# Designing a minibinder for pyridoxamine 5'-phosphate oxidase

The target is pyridoxamine 5'-phosphate oxidase from unclassified Hydrogenophilales.

Target sequence: MAGLIRASLSPAWTDFLENQPFFFMATANSRGECDCSLRAREFDASGQPYPLLKVLDAQTLVFPDYSGNKLYNSLGNILVNPHVGLLFVDFQQRARARINGSARIVEERAAYLDLWPLALRYVVVEIRQAYPNCKARIPKMTLVSPSDAFFDE

Starting binder: MSDYLDENNEESVQRELEKIREWLRSELSEENTNKEILQFLMQLVAEYNVFFGITKKFKERMIEAFREVLKEDFGKELSEEDYEEIRNV

Predicted starting complex, target first:
Amino acid sequence: MAGLIRASLSPAWTDFLENQPFFFMATANSRGECDCSLRAREFDASGQPYPLLKVLDAQTLVFPDYSGNKLYNSLGNILVNPHVGLLFVDFQQRARARINGSARIVEERAAYLDLWPLALRYVVVEIRQAYPNCKARIPKMTLVSPSDAFFDE
Amino acid sequence: MSDYLDENNEESVQRELEKIREWLRSELSEENTNKEILQFLMQLVAEYNVFFGITKKFKERMIEAFREVLKEDFGKELSEEDYEEIRNV
């Protein structure tokens, strides 16, 4: 269990992460007061999903932010405390994965415009730990439809 | 949608195996011992099991790729006992 912890993602990780429909993100302010939010895909005009996230290299991933007010919620926490926790739960495969890392906000919209034309900014995470979890305690479920096209803070 | 491993689609399998080969080349070196290499490969197979529930058929394709990279790029060979440990992951 503990022996599967990585600081450098394998291709199995990349394929798993980039194919998830959503993840949960935990942040905390400088006093340790936490926020936990869900991040899901947005969709283009034809109903095709934009990527949830992109693994840039074995130690780095990026995801878009669509929030109109970056100082409210999790982005405000990242500005004063870069530590983040990401939780991925795949109810169909009954798999869980956790990524702990250090986040920074990228304001330059051109940085990942080809991936997310409508994003207002991006969050880049430098991965410190990545570990899969046992599938026990996860009920088996089937995705009936994708999430609605919006993001949630 | 991005690439998801589909063991019934040969193009998907070949794409995944090439990702594995490239990753092994970047992560391993001639200075790694066979014991270190074995543990590294077993962890990779375990990750594929956890995330995708891979078949014995795909696991054998991975072992084929492991042999190829180890021999051609690093001049190394694991024992058949080592590969049996990988099969049992």
């Amino acid at each position: 269990m503990a022996g599967l912890i990585r600081a450098s993602l394998s291709p199995a990780w990349t394929d798993f992460l980039e194919n998830q429909p959503f993840f949960f993100m935990a942040t905390a302010n400088s006093r340790g007061e936490c926020d936990c939010s869900l991040r899901a895909r947005e969709f283009d005009a034809s109903g095709q999903p934009y990527p949830l996230l992109k693994v840039l290299d074995a130690q780095t991933l990026v995801f878009p932010d669509y929030s109109g007010n970056k100082l409210y919620n999790s982005l405000g926490n990242i500005l004063v405390n870069p530590h983040v926790g990401l939780l991925f739960v795949d109810f169909q495969q009954r798999a869980r994965a956790r990524i702990n890392g250090s986040a920074r906000i990228v304001e330059e919209r051109a940085a990942y415009l080809d991936l997310w034309p409508l994003a207002l900014r991006y969050v880049v995470v430098e991965i410190r730990q990545a570990y899969p979890n046992c599938k026990a305690r996860i009920p088996k479920m089937t995705l009936v439809s994708p999430s609605d096209a919006f993001f949630d803070e | 949608m991005s690439d998801y491993l589909d063991e019934n689609n040969e193009e998907s399998v070949q794409r995944e195996l090439e990702k594995i080969r490239e990753w092994l080349r970047s992560e391993l070196s001639e200075e790694n011992t066979n014991k270190e290499i074995l543990q590294f490969l077993m962890q990779l197979v375990a990750e594929y099991n956890v995330f995708f529930g891979i078949t014995k058929k795909f696991k054998e394709r991975m072992i084929e790729a492991f042999r190829e990279v180890l021999k051609e790029d690093f001049g190394k060979e694991l024992s058949e006992e080592d590969y049996e440990e990988i099969r049992n992951v």

Every structure and binding outcome here comes from computation rather than experimental measurement.

## Round 1. What do Leu5Phe and Glu16His do to the starting binder?

Prediction: The modelled interface improves, making this variant the parent, the best design so far. In the binder's first helix, Glu16 holds a negative charge near the target's Asp15. His16 packs against that aspartate instead, plausibly relieving repulsion. In the opening loop, Phe5 makes a backbone hydrogen bond to Asp15 that Leu5 lacks. Either swap could be responsible.

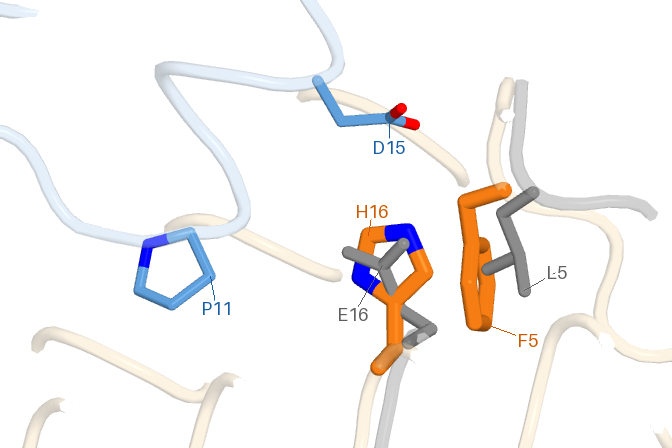
Glu16His and Leu5Phe near target Pro11 and Asp15, with old side chains gray, new ones orange and target residues blue. The close-ups each come from a single predicted structure, whose polar contacts are dashed; the text counts only contacts that most of the models share.

## Round 2. How do Tyr4Arg, Phe40Lys and Leu44Ile fare?

Prediction: Predicted affinity increases, and all three swaps carry forward. Loop residue Arg4 keeps tyrosine's packing on target Asn19 and trades its Asp15 contact for a salt bridge to Asp90. In the second helix, Ile44 rests against target Ser10 and Pro11, which leucine only grazes, while Lys40 makes no lasting contact. Charge pairing and closer packing may both contribute.

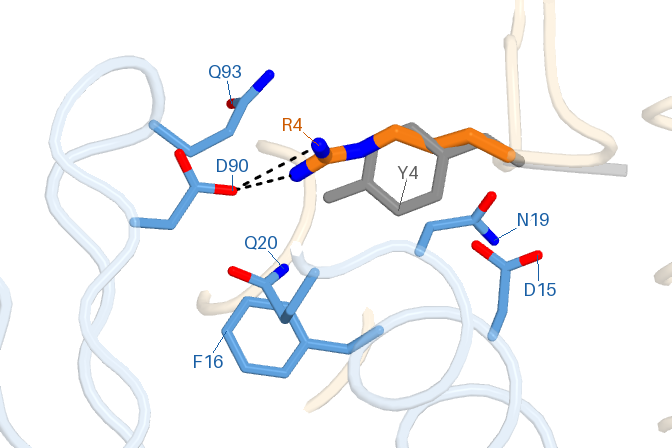
Tyr4Arg with target Asp15, Asn19 and Asp90.

## Round 3. What follows from Arg4Thr, Ile20Tyr, Trp23Tyr and Glu47Trp?

Prediction: The set is predicted to be severely damaging, so the parent stays. No reliable binding pose emerges. In the parent's second helix, Glu47 forms a salt bridge with target Arg6 and hydrogen bonds to Ser10 and Trp13. Bulky, uncharged tryptophan is unlikely to reproduce that network, though the other swaps may share the blame.

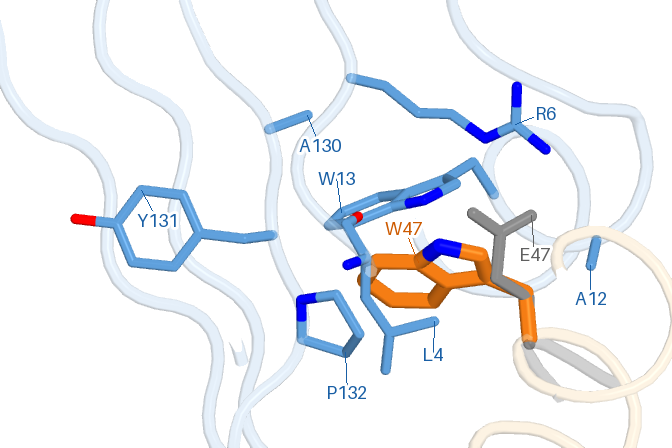
Glu47Trp, laid onto the parent's pose, with target Arg6 and Trp13.

## Round 4. What about Phe5Arg, Ala46Phe and Glu47Ser?

Prediction: The modelled interface deteriorates sharply, and the swaps are dropped. The binder's placement is uncertain, leaving only inferences. Serine lacks the charge that pairs Glu47 with target Arg6, and phenylalanine may crowd the spot where neighboring Ala46 meets target Leu4.

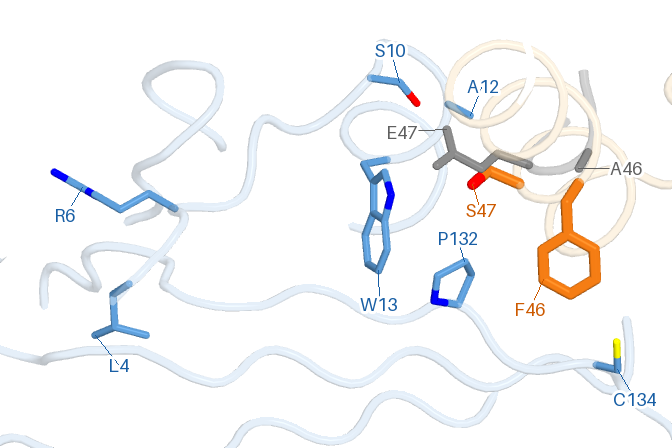
Glu47Ser and Ala46Phe with target Leu4, Arg6, Ser10 and Trp13.

## Round 5. How does the binder respond to Arg4Ser, Lys19Tyr, Tyr48Ala and Phe51Val?

Prediction: It becomes a far poorer predicted binder, and the parent stands. No dependable pose is found. In the parent's second helix, Tyr48 covers target Ala12, while Phe51 lies against Ala12, Trp13, Phe16, Ala97 and Pro132. Shrinking both rings probably leaves this hydrophobic patch underfilled.

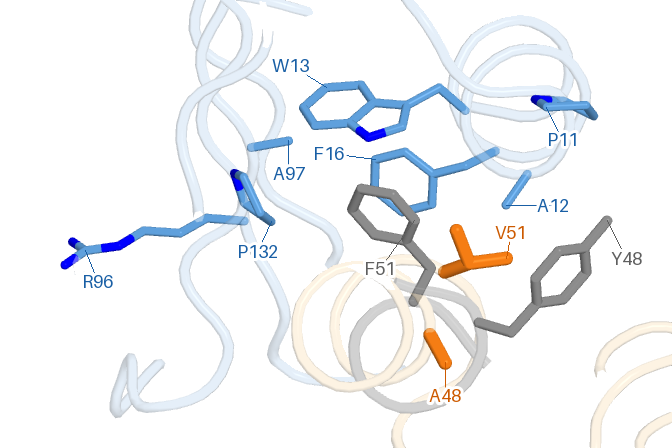
Phe51Val and Tyr48Ala with target Ala12, Trp13, Phe16 and Pro132.

## Round 6. What is the effect of Arg4Met and Gln43Tyr?

Prediction: Predicted affinity decreases, and neither swap is kept. Met4 stays against target Asn19 and adds a backbone hydrogen bond, but cannot pair with Asp90. In the second helix, Tyr43 preserves glutamine's contacts with target Leu4 and Arg6 and also reaches Met1. The added contacts may not offset the lost salt bridge.

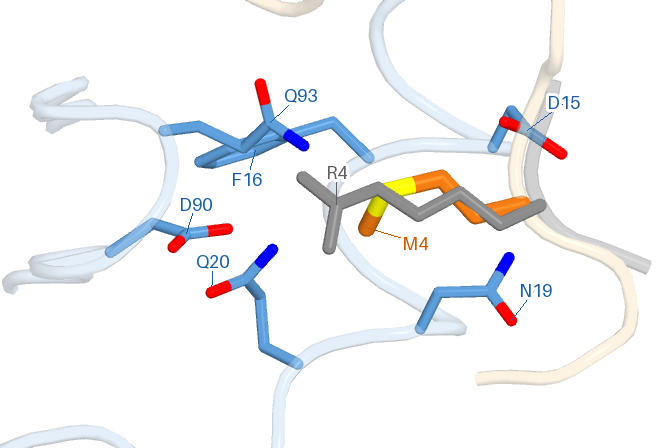
Arg4Met with target Asn19 and Asp90.

## Round 7. Where do Arg4Tyr, Phe5Leu, Trp23Tyr and Ile44Leu lead?

Prediction: The combination is predicted to be very harmful and is discarded. Tyr4 exchanges the salt bridge with target Asp90 for contact with Gln93. Leu5 loses the backbone bond to target Asp15, and Leu44 no longer packs on Ser10. Tyr23, in the first helix, gains a hydrogen bond to target Arg6, apparently too little to compensate.

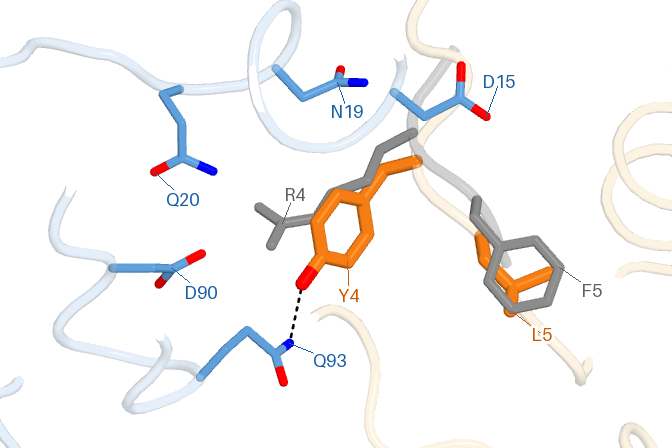
Arg4Tyr and Phe5Leu with target Asp15, Asp90 and Gln93.

## Round 8. What happens with Arg4Asn and Ile20Trp?

Prediction: Predicted affinity falls steeply, so the parent remains. Asn4 hydrogen-bonds to target Asn19 but gives up Asp90. In the first helix, Ile20 just brushes target Pro11, and Trp20 finds no stable partner. Binder Phe5 and Gln43 also lose hydrogen bonds, suggesting a wider disturbance.

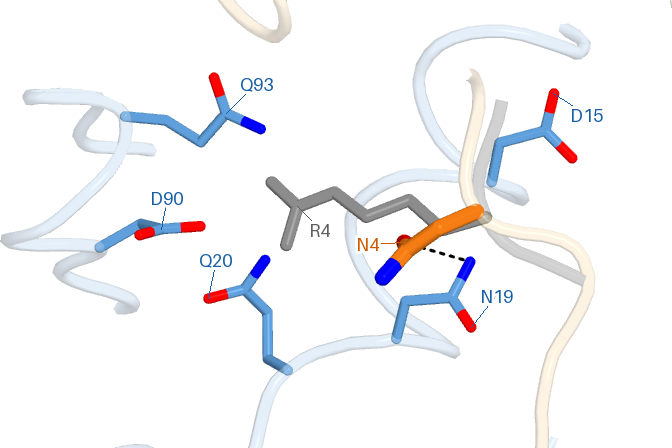
Arg4Asn with target Asn19 and Asp90.

## Round 9. How do Lys19Ala, Ile20Ala, Asn49Arg and Phe52Ile perform?

Prediction: This is a much poorer predicted binder and is set aside. At the end of the second helix, Ile52 retains target Ala12 and Asp15 but misses Phe16, which phenylalanine reaches. The alanines keep the earlier contacts with target Pro11, and binder position 49 remains unengaged. Lost aromatic packing may matter, but the contacts hardly explain so large a drop.

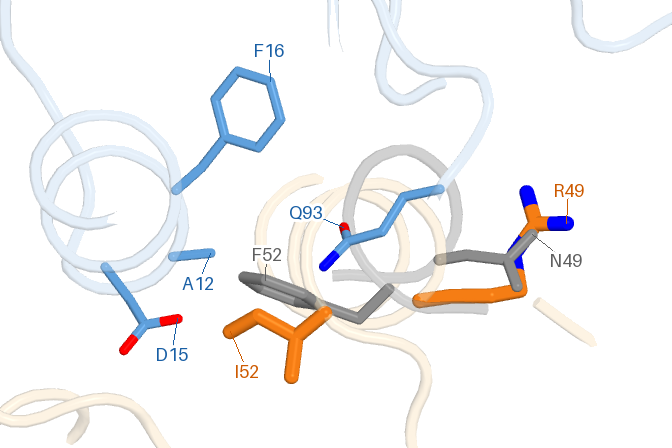
Phe52Ile and Asn49Arg with target Ala12, Asp15 and Phe16.

## Round 10. What do Arg4Tyr and Trp23Tyr do as a pair?

Prediction: The modelled interface deteriorates, leaving the parent in place. Tyr23 keeps tryptophan's packing on target Ser10 and Pro11 and adds Leu9 and a hydrogen bond to Arg6. However, Tyr4 forfeits the bridge to target Asp90, binder His16 loses a hydrogen bond to Asp15, and binder Ile44 leaves Pro11. The cost cannot be assigned to either swap.

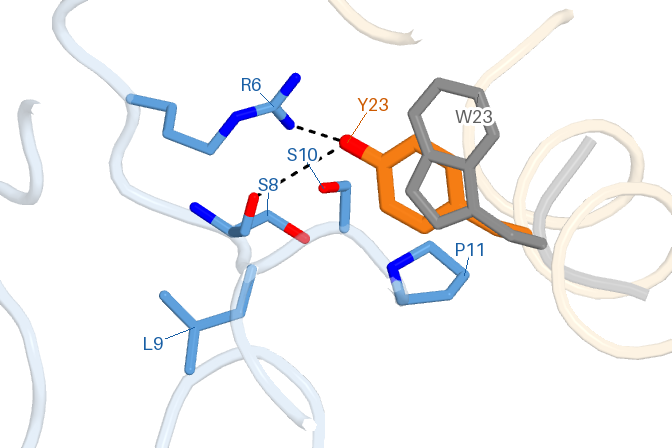
Trp23Tyr with target Arg6, Leu9, Ser10 and Pro11.

## Round 11. What comes of Phe5Leu and Gln43Arg?

Prediction: The pair is predicted to be highly damaging and is not retained. Arg43 gives up glutamine's packing and hydrogen bond with target Leu4 and brings a positive charge close to Arg6, so repulsion is a likely contributor. Leu5 again lacks the backbone bond to target Asp15.

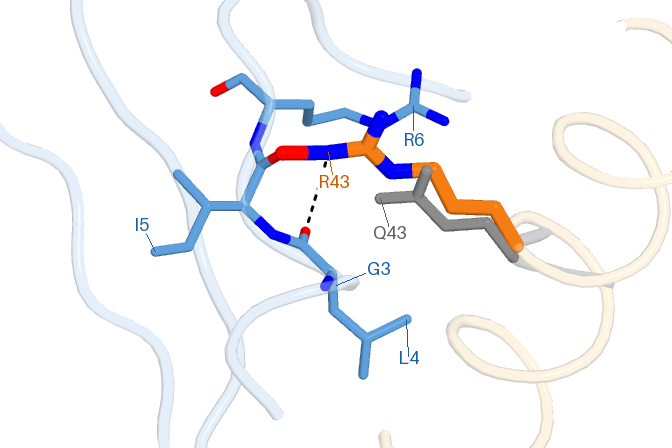
Gln43Arg with target Leu4 and Arg6.

## Round 12. What about Gln43Trp, Ile44Ser, Tyr48Lys and Val50Trp?

Prediction: The modelled interface deteriorates badly, and the parent is unchanged. These second-helix swaps yield no trustworthy pose. Serine and lysine put polar groups where Ile44 and Tyr48 cover target Pro11 and Ala12, plausibly spoiling the packing. Val50 only skims target Ala95 and Pro132, and whether tryptophan fits there is unresolved.

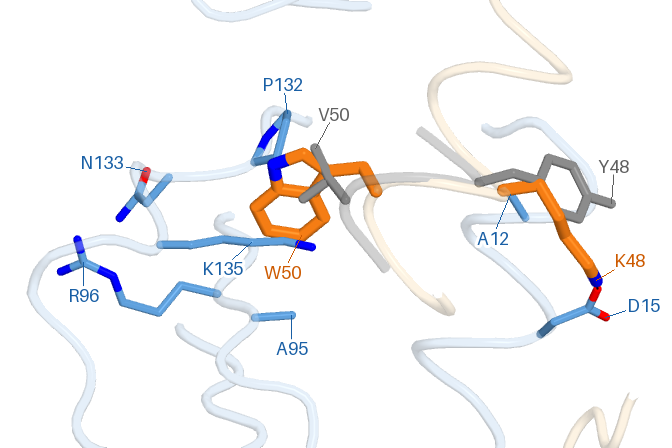
Val50Trp and Tyr48Lys with target Ala12, Ala95 and Pro132.

## Round 13. How do Arg4Tyr and Phe5Leu fare on their own?

Prediction: Predicted affinity decreases, and both are dropped. The binder's loop loses its salt bridge to target Asp90 and its backbone bond to Asp15, while binder Lys19 shifts from Pro11 to Asp15. The decline is milder than in round 7, suggesting that Trp23Tyr, Ile44Leu or both add to the cost in that setting.

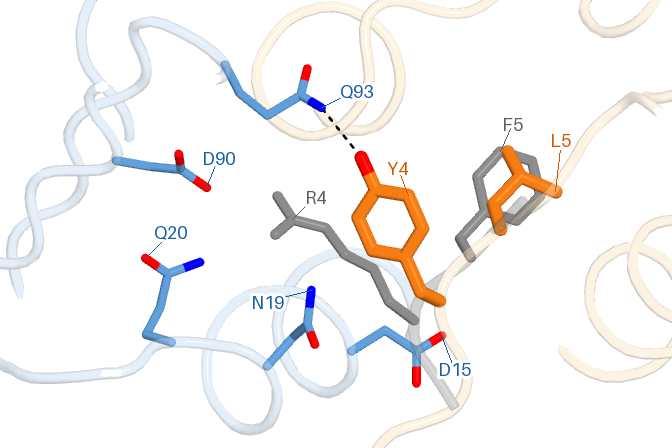
Arg4Tyr and Phe5Leu with target Asp15, Asn19 and Asp90.

## Round 14. What results from Phe5Asn, Lys19His, Ala46Leu and Phe51Gln?

Prediction: The swaps are predicted to be very harmful, and none is kept. The model cannot place the binder with confidence. Polar glutamine seems ill suited to replace Phe51 against target Trp13 and Phe16. That echoes round 5, although neither round changes Phe51 alone.

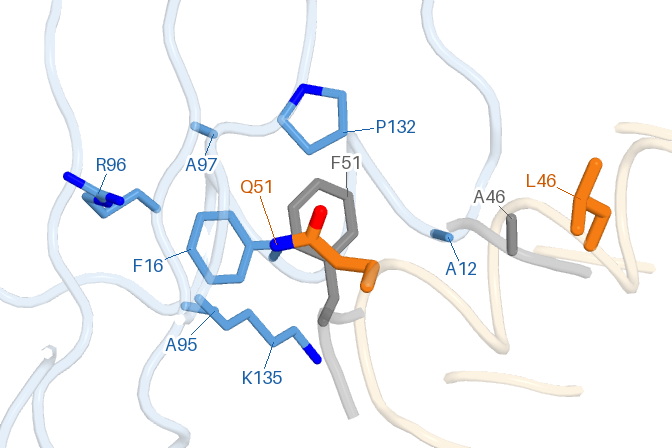
Phe51Gln and Ala46Leu with target Ala12, Phe16, Ala97 and Pro132.

## Round 15. What do Lys19Tyr, Trp23Tyr, Glu47Asp and Val50Tyr do together?

Prediction: This is a better predicted binder and becomes the parent. Tyr50 reaches well beyond valine, packing on target Ala2, Ala95, Pro132, Asn133 and Lys135 and hydrogen-bonding to the backbones of Arg96 and Asn133. Asp47 preserves the salt bridge to target Arg6 and the bond to Ser10. Tyr19 takes over lysine's contact with target Pro11, while Tyr23 adds Leu9, Ala58 and a hydrogen bond to Ser8.

Tyr50 is a plausible source of the gain, though it is not tested alone. Binder Arg4 loses its bridge to target Asp90, so that pairing appears dispensable here.

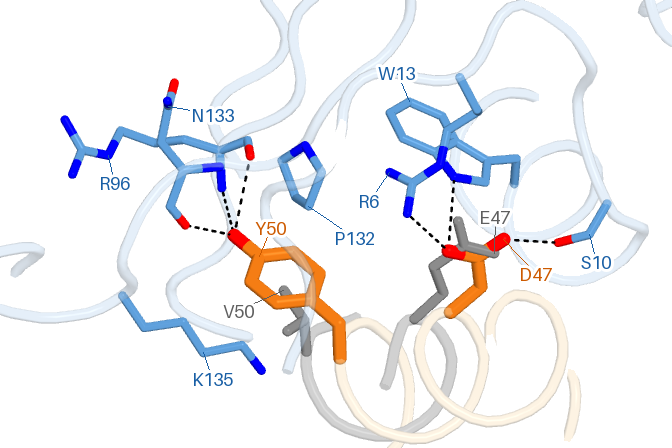
Val50Tyr and Glu47Asp with target Arg6, Ser10, Arg96, Pro132 and Asn133.

## Round 16. How do Glu27Asn and Asp47Glu affect the new parent?

Prediction: Predicted affinity decreases, so neither carries forward. In the first helix, Glu27 hydrogen-bonds to target Ser8 and Gln59, whereas the shorter Asn27 only grazes Ser8. Binder Tyr23 also loses its contacts with Ser8, Leu9 and Ala58. Glu47 keeps the bridge to target Arg6 and adds contacts, which points tentatively to position 27 as the source of the loss.

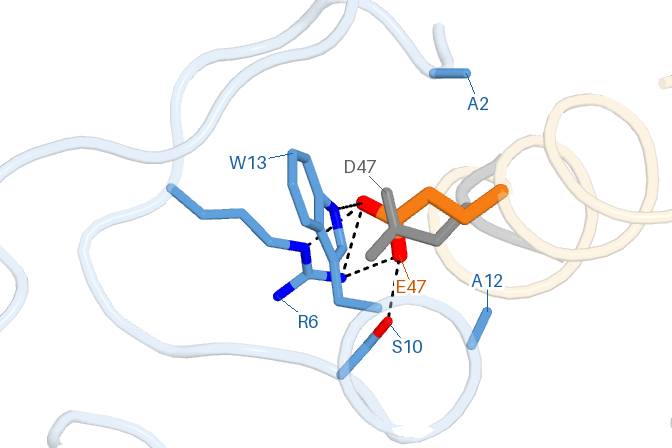
Asp47Glu with target Arg6, Ser10 and Trp13.

## The overall best design

The round 15 design, which also carries the swaps from rounds 1 and 2, is a far better predicted binder than the start, with a confidently modelled interface.

Final binder: MSDRFDENNEESVQRHLEYIREYLRSELSEENTNKEILQKLMQIVADYNYFFGITKKFKERMIEAFREVLKEDFGKELSEEDYEEIRNV

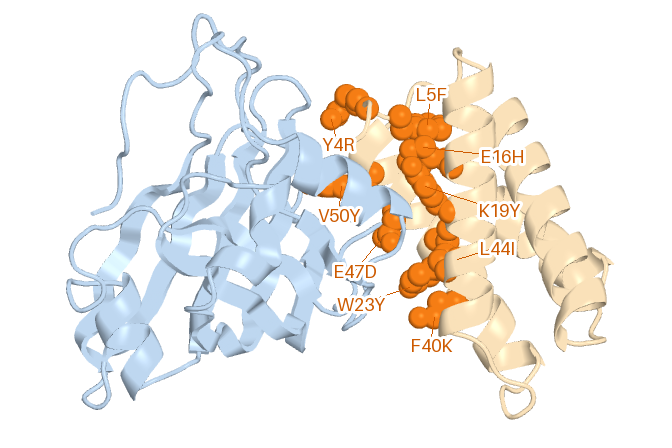
The final complex, with the target pale blue, the binder pale orange and side chains that differ from the start as orange spheres.

## What this target wants from a binder

Because the swaps come in groups, each preference is an inference. The predictions favor aromatic side chains at binder positions 48, 51 and 52, covering the target patch around Ala12, Trp13 and Phe16. They favor an acid at 47, paired with target Arg6, and tyrosine at 50, whose ring and hydroxyl suit the surface around Pro132 and its exposed backbone.

Along the first helix, the best predicted design has His16 beside target Asp15, Tyr19 and Tyr23 on Pro11, and Glu27 reaching Ser8 and Gln59. In the binder's loop, the predictions favor keeping Arg4 against target Asn19 and Phe5 by Asp15.

They argue against like charges facing the target's Asp15 or Arg6, against removing the acid at binder position 47, and against smaller or more polar replacements for the binder's aromatic cluster.